# Design review: a minibinder for a plasmid stabilization system protein

This site posed the problem of covering an exposed hydrophobic patch while accommodating the charged and polar groups around it. The target, a plasmid stabilization system protein from Planctomycetota, presented leucine, methionine and aromatic side chains along two helices and a strand, interspersed with carboxylates, a glutamine and an arginine.

Target sequence: MWQLSYRPEVEDDLFDAVAWYDDKRLGLGDEFLLEFMAGIQRIRDNPLLFAVATNGLRPCRLKRFSFLIHFDVDGNDILVVALMGGGRDDSGFVHRNG

The starting design was a helical minibinder of 80 residues: SRAKVKEFRRKLFGLMLKVLVQIPAESSDEAFEIVAEFFGRAQAIHDSGAPSADAQIDALYEEFEREMERFLERVRAAMQ

A model of the two together, with the target as the first chain:
Amino acid sequence: MWQLSYRPEVEDDLFDAVAWYDDKRLGLGDEFLLEFMAGIQRIRDNPLLFAVATNGLRPCRLKRFSFLIHFDVDGNDILVVALMGGGRDDSGFVHRNG
Amino acid sequence: SRAKVKEFRRKLFGLMLKVLVQIPAESSDEAFEIVAEFFGRAQAIHDSGAPSADAQIDALYEEFEREMERFLERVRAAMQ
């Protein structure tokens, strides 16, 4: 049984992304949130299907948005470390994993 | 106000993240429906222009908390 948790920064990552998309078009942030929730469930279903990237984290790309959920697996624990736009440098979040 | 709606969404995201990890994948569609409903209700209250809109949005968050607790209780019972 997988146990999923989030770094505290992920709530702000999500809030910022949703707000950014709402500024582009009313209601787009809600669509982004639903895609994020679906991404979390894909990770929980089988986290080991996502390859480890060079920064040591596993990326899950959202289907309709150029964002990645970055997570780590240790034993049965899944730690969601960041939610970031696909072109972002990872130096700002790899330290969150500890 | 716009600020009140943003505050509501931020608090909702925090609670939604906590709930999402406690439910099986097959229950996630129901969680999505609850979240979408409360987003719509908060926006409709704001758009109404009512003098009490901000207080109504505060009360709506308390209702969301109760709804998510009832949802979790149903999911935990079904997992037995």
């Amino acid at each position: 049984m997988w146990q999923l948790s989030y770094r505290p920064e992920v709530e702000d990552d999500l809030f910022d992304a949703v707000a950014w998309y709402d500024d582009k078009r009313l209601g787009l942030g809600d669509e982004f949130l639903l895609e994020f929730m679906a991404g979390i469930q894909r990770i929980r279903d089988n986290p080991l299907l996502f390859a480890v990237a060079t920064n040591g984290l596993r990326p899950c790309r959202l289907k309709r948005f150029s964002f990645l959920i970055h997570f780590d697996v240790d034993g049965n624990d899944i730690l969601v470390v960041a939610l970031m736009g696909g072109g972002r440098d990872d130096s700002g979040f790899v330290h969150r994993n500890g | 106000s716009r600020a009140k709606v943003k505050e509501f969404r931020r608090k909702l995201f925090g609670l939604m993240l906590k709930v999402l990890v406690q439910i099986p994948a097959e229950s996630s569609d129901e969680a999505f429906e609850i979240v979408a409903e409360f987003f719509g209700r908060a926006q409709a209250i704001h758009d109404s222009g009512a003098p009490s809109a901000d207080a109504q949005i505060d009360a709506l968050y308390e209702e969301f908390e109760r709804e998510m607790e009832r949802f979790l209780e149903r999911v935990r019972a079904a997992m037995q």

All structures and effects on binding described here came from computation, not from experiment. Each variant was made from, and compared with, the parent sequence, meaning the best design up to that point.

## A25D

Binder A25, at the start of helix 2, only grazed target Q41 and D45. Replacing it with aspartate was predicted to impair binding, and the mutation was dropped. No reliable bound structure emerged, so repulsion from target D45 remained only a plausible explanation.

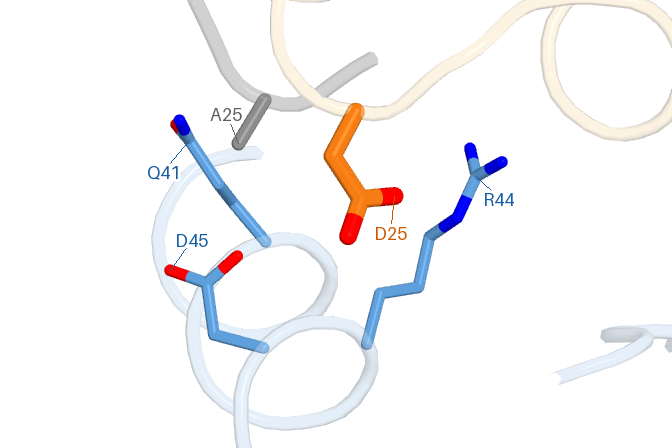
A25D beside target Q41, R44 and D45, with the old side chain in gray, the new one in orange and target residues in blue. Throughout, dashed lines are the polar contacts of just the one model drawn; the discussion ignores those that don't recur across predictions.

## F32M

In helix 2, binder F32 rested against target L34 and M37. With methionine there, predicted binding was about the same, and the parent sequence stayed. M32 kept both contacts and reached target A38, while binder L17 lost target L14. A flexible nonpolar chain apparently served as well as the ring.

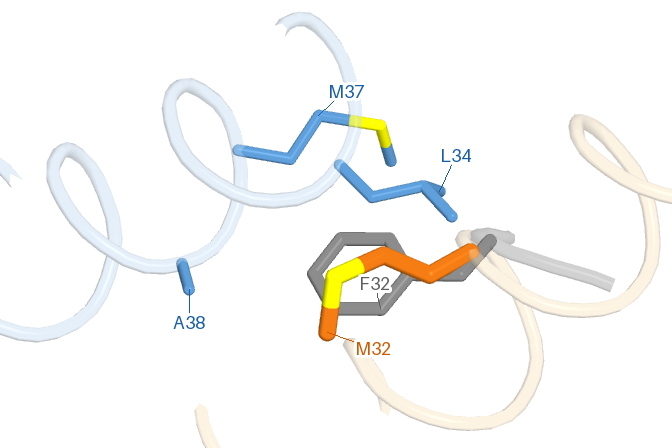
F32M with target L34, M37 and A38.

## R9E and F39S

This variant reversed the charge of binder R9, which formed salt bridges from helix 1 to target D22 and D30, and put serine in place of F39, which brushed target D30 and L33 from helix 2. It was expected to be a weaker binder and was set aside. The complex could not be modelled with confidence. Facing two aspartates with a glutamate probably hurt, although the mutations were not separated.

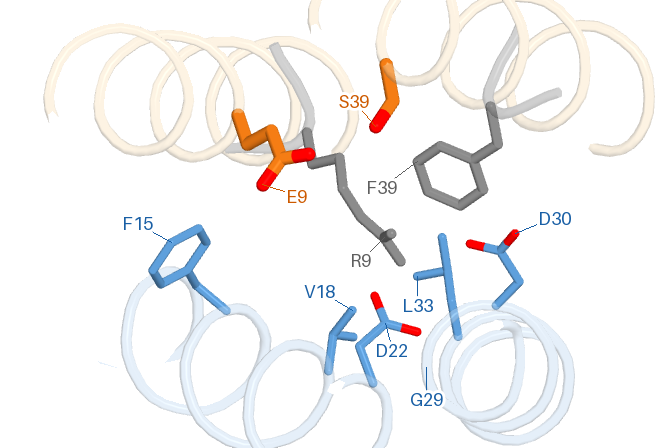
R9E and F39S with target F15, V18, D22, G29, D30 and L33.

## F32R and F39L

Arginine replaced binder F32, which lay on target L34 and M37, and leucine replaced F39, with its marginal contacts to target D30 and L33. The pair was predicted to improve binding, and both mutations entered the parent sequence.

R32 retained the old packing and added a hydrogen bond to target Q41, while L39 settled against target D30. Binder M16, V35 and A36 gained contacts, though K6, L17 and L20 lost some. Arginine may have suited this boundary by laying its stem over hydrophobic residues with its tip near a polar one, but neither mutation could be credited alone.

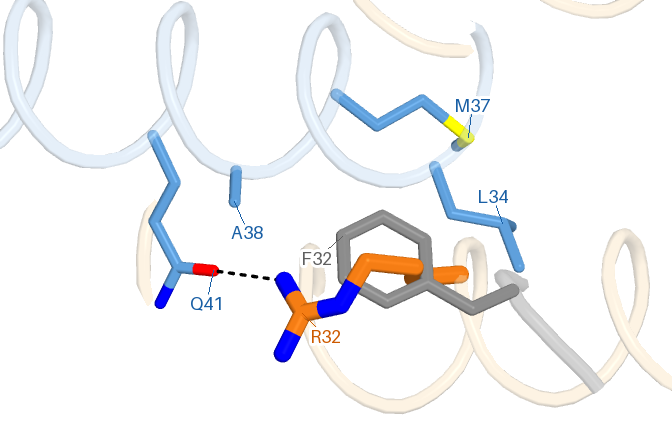
F32R with target L34, M37, A38 and Q41.

## R9K and L20Q

In helix 1, lysine replaced binder R9, the partner of target D22 and D30. Glutamine replaced L20, which touched target M37 and made a backbone hydrogen bond to target R44. This variant was expected to be a much stronger binder and became the parent sequence.

K9 preserved both salt bridges. Q20 kept the backbone bond and traded target M37 for packing and a hydrogen bond with target Y6. Elsewhere, binder Q43 reached target L26, and binder R32 lost its bond to target Q41. The amide's pairing with tyrosine offered a likely reason for the gain, but lysine may also have contributed.

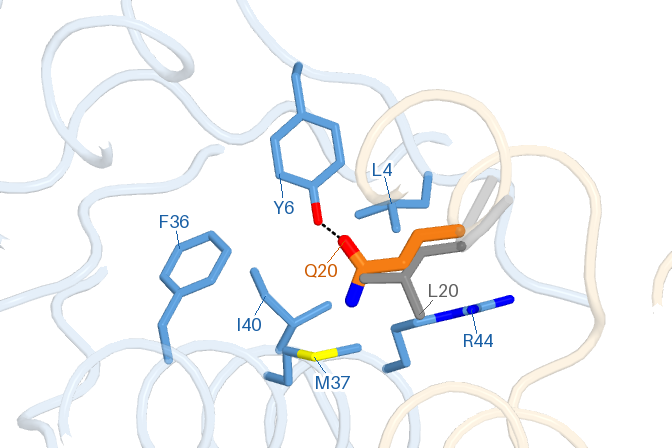
L20Q with target L4, Y6, F36, M37, I40 and R44.

## M16R and R32Q

Binder M16, in helix 1, sat among target L33, F36 and M37. Binder R32 covered target L34 and M37 and now hydrogen-bonded to the backbone of L34. Changing them to arginine and glutamine, respectively, was predicted to impair binding severely, and neither was kept.

R16 touched only target M37, Q32 lay against target L33 and L34, and binder Q20 lost its hold on target Y6. Introducing a charge into the hydrophobic center was a likely cost, possibly compounded by the shorter side chain at 32.

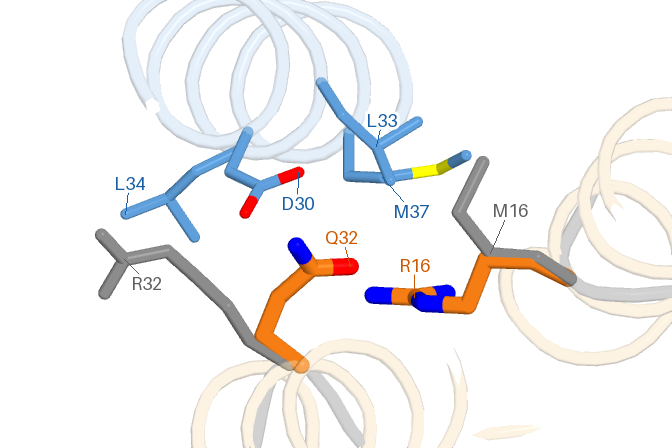
M16R and R32Q with target D30, L33, L34 and M37, the old binder superimposed on the new pose.

## D29G and R32K

Glycine replaced binder D29, a helix 2 residue hydrogen-bonded to target Q41, and lysine replaced R32 over target L34 and M37. Predicted binding hardly changed, so the parent sequence stood. G29 made only glancing contact with Q41, and K32 kept the packing without the bond to the target backbone. Both hydrogen bonds therefore seemed dispensable here.

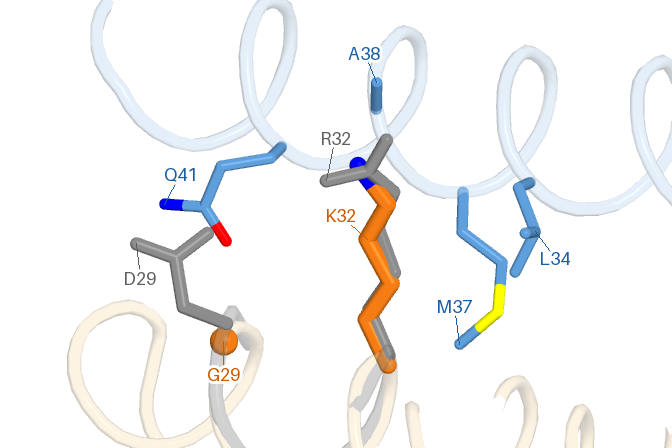
D29G and R32K with target L34, M37, A38 and Q41.

## A36Y

Binder A36, in helix 2, set its methyl group against target L34. The tyrosine variant was expected to be a weaker binder and was discarded. The ring found no partner beyond L34, and binder S28 replaced D29 in hydrogen bonding to target Q41. The added bulk may have disturbed a close approach between the helices.

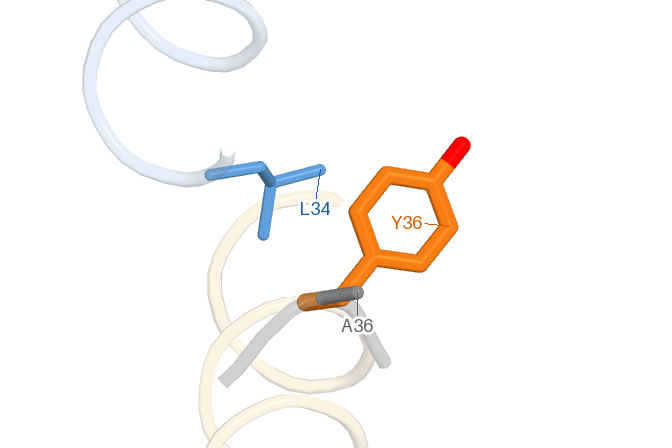
A36Y with target L34.

## V21Y and R32T

Near the end of helix 1, binder V21 met target strand residues L4 and Y6. It became tyrosine, while R32, on target L34 and M37, became threonine. Together they were predicted to impair binding greatly and were not carried forward.

Y21 contacted target S5 and Y6 and bonded to the Y6 backbone, but left L4. T32 scarcely reached L34 and M37, and binder M16 lost target F36. Poorer nonpolar coverage at either position could have outweighed the new hydrogen bond.

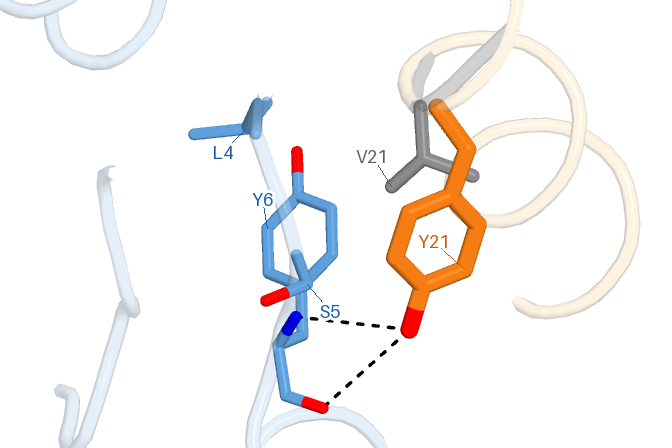
V21Y with target L4, S5 and Y6.

## V21G and R32K

Here glycine removed the binder V21 side chain from target L4 and Y6, and lysine replaced R32 on target L34 and M37. The result was expected to be a far weaker binder, leaving the parent sequence unchanged.

G21 only skimmed target L4, K32 retained just target M37, and binder Q20 lost its packing against target Y6. Because lysine had been tolerated alongside D29G, suspicion fell mainly on glycine, which offers little packing surface and tends to loosen helices.

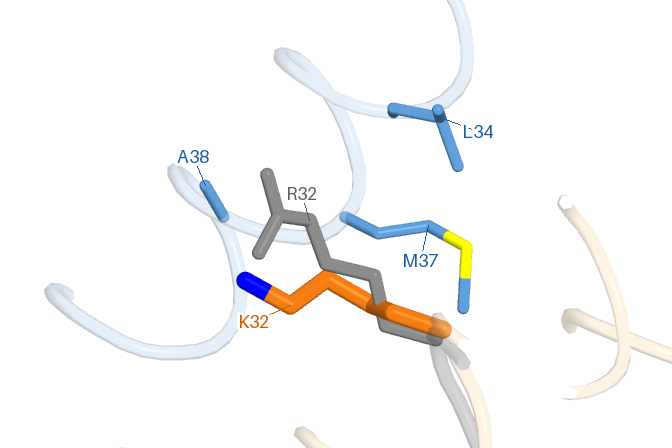
R32K with target L34, M37 and A38.

## S28Y

Binder S28, early in helix 2, lay against target Q41. Tyrosine was predicted to leave binding essentially unchanged and was not adopted. Y28 spread across target I40, Q41 and R44 and hydrogen-bonded to R44, while binder R32 regained its bond to Q41. However, binder Q20 lost its packing with target Y6 and its backbone bond to R44, so gains and losses may have cancelled.

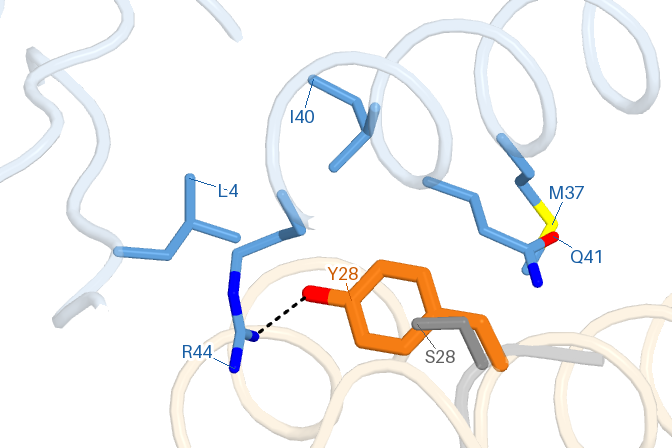
S28Y with target L4, M37, I40, Q41 and R44.

## D29P and L39R

Proline replaced binder D29, which bonded to target Q41, and arginine replaced L39, which by then touched target D30 and L33. The combination was predicted to impair binding sharply and was rejected.

The binder shifted on the target, and P29 had no consistent partner. R39 formed salt bridges with target D22 and D30, while binder K9 lost both and lay against target F15. Competition for the same carboxylates, distortion of helix 2 by proline, or both could have been responsible.

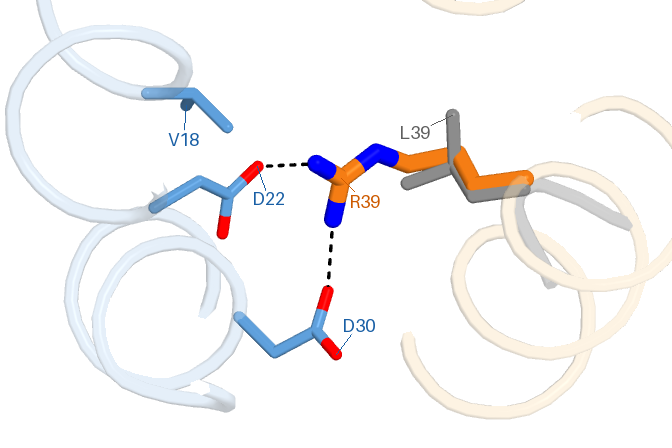
L39R with target V18, D22 and D30, the old binder superimposed on the new pose.

## L17Q and R32K

Binder L17 reached from helix 1 to target Y6, E11 and F36. It was changed to glutamine, with lysine again replacing R32 at target L34 and M37. A much weaker binder was expected, and the parent sequence was retained.

Q17 kept only target Y6, and K32 only target M37. Neighboring binder M16 also lost target L33 and F36. Given the earlier tolerance of lysine, a polar amide in this largely hydrophobic spot was the likelier cause.

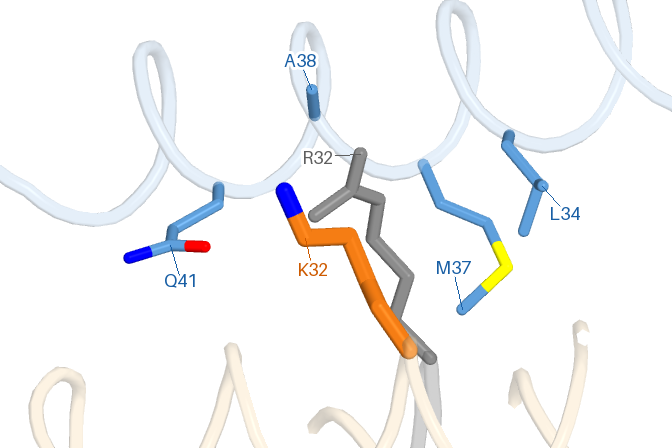
R32K with target L34, M37, A38 and Q41.

## V35F

Binder V35, in helix 2, contacted target M37. Enlarging it to phenylalanine was predicted to impair binding substantially, so valine stayed. F35 still touched only M37, while binder Q20 lost packing with target Y6 and the bonds around target Q41 rearranged. The ring was probably too large for the space, although the contacts alone did not explain so large an effect.

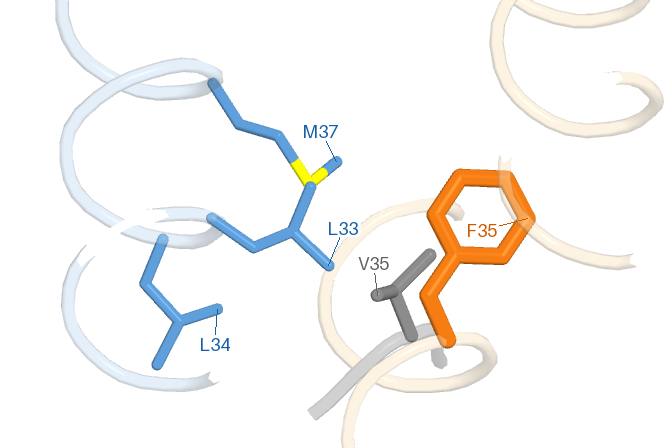
V35F with target L33, L34 and M37.

## I23K

Binder I23, in the loop between helices 1 and 2, made a backbone hydrogen bond to target R44. With lysine there, the design was expected to be a weaker binder and was not kept. K23 preserved that bond and added one to target Q41, but binder M16, Q20 and S28 lost packing with target L33, Y6 and Q41, respectively. Isoleucine may have helped hold the flanking helices in position.

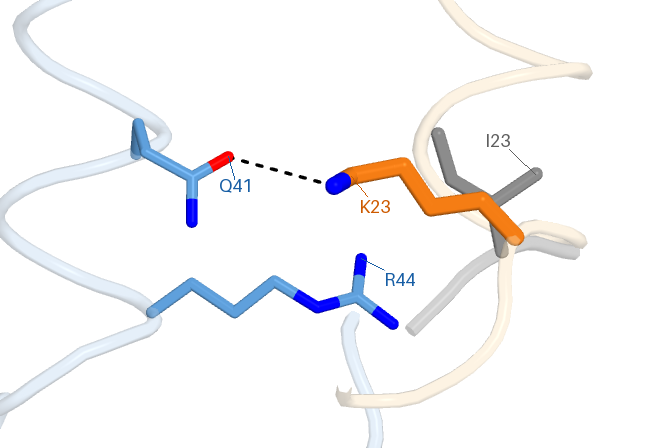
I23K with target Q41 and R44.

## F13N

Binder F13, in helix 1, covered target L14, F15, V18 and L33. Substituting asparagine was predicted to improve binding, and the mutation joined the parent sequence.

N13 touched only target L14 and L33. Elsewhere, binder R2 bonded to the backbone of target D22, binder L17 regained target L14, and binder S28 took over from D29 in bonding to target Q41, though binder M16 lost target L33. The reduced local packing did not explain the gain. Removing the ring may have let the rest of the helix seat better.

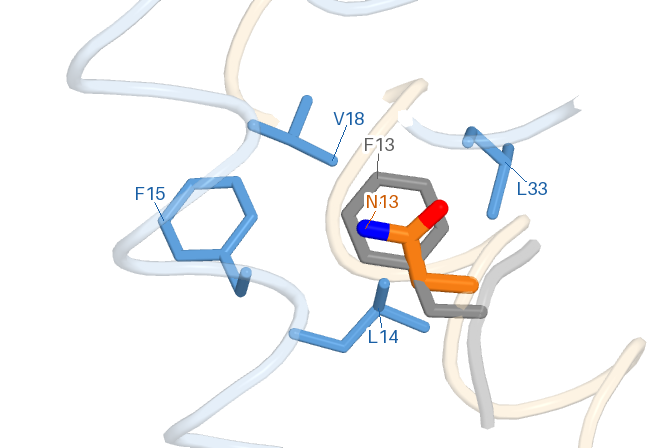
F13N with target L14, F15, V18 and L33.

## N13I and R32M

Isoleucine replaced binder N13 at target L14 and L33, and methionine replaced R32 at target L34 and M37. The variant was expected to bind about as well as the parent sequence, which was retained.

I13 recovered target F15 and V18, whereas M32 touched only target M37 and binder L17 lost target L14. Position 13 thus did not appear to require polarity, although opposing effects of the two mutations could not be excluded.

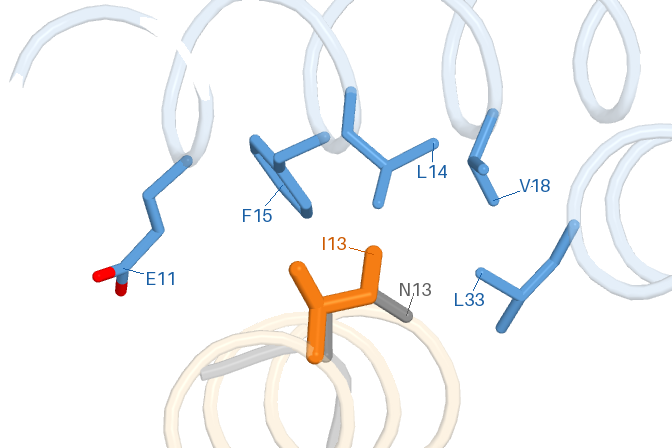
N13I with target E11, L14, F15, V18 and L33.

## R9K, F13N, L20Q, F32R and F39L together

The best design overall carried these five mutations: SRAKVKEFKRKLNGLMLKVQVQIPAESSDEAREIVAEFLGRAQAIHDSGAPSADAQIDALYEEFEREMERFLERVRAAMQ

It was expected to be a far stronger binder than the starting design, and its interface was modelled with confidence.

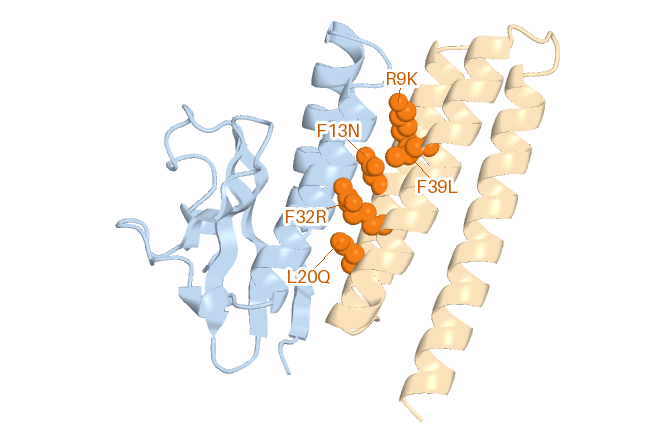
The whole final complex, with the target in pale blue, the binder in pale orange and side chains that differ from the start as orange spheres.

## What the predictions favored

The predictions favored a hydrophobic center on binder helix 1, with M16 against target F36 and M37, L17 against target Y6, L14 and F36, and V21 on target L4 and Y6. Polar residues flanked it. A positive side chain at binder position 9 paired with target D22 and D30, glutamine at 20 bonded to target Y6, and positions 20 and 23 made backbone hydrogen bonds to target R44. At binder position 13, asparagine was preferred to phenylalanine despite covering less of the target.

On binder helix 2, the models favored compact residues at 35 and 36, facing target M37 and L34, and a long side chain at 32. Arginine was retained there, though lysine and methionine also appeared in variants with unchanged predicted binding. Tyrosine at 28 and glycine at 29 seemed tolerated without bringing a gain.

In the binder, the predictions argued against aromatic bulk at 35 or 36, lysine at 23 and aspartate at 25. Less certainly, because these mutations came in pairs, they disfavored an acid at 9, charged or polar residues at 16 and 17, glycine or tyrosine at 21, proline at 29, threonine or glutamine at 32, and serine or arginine at 39. An added hydrogen bond or salt bridge was not enough to improve predicted binding when established contacts around it gave way.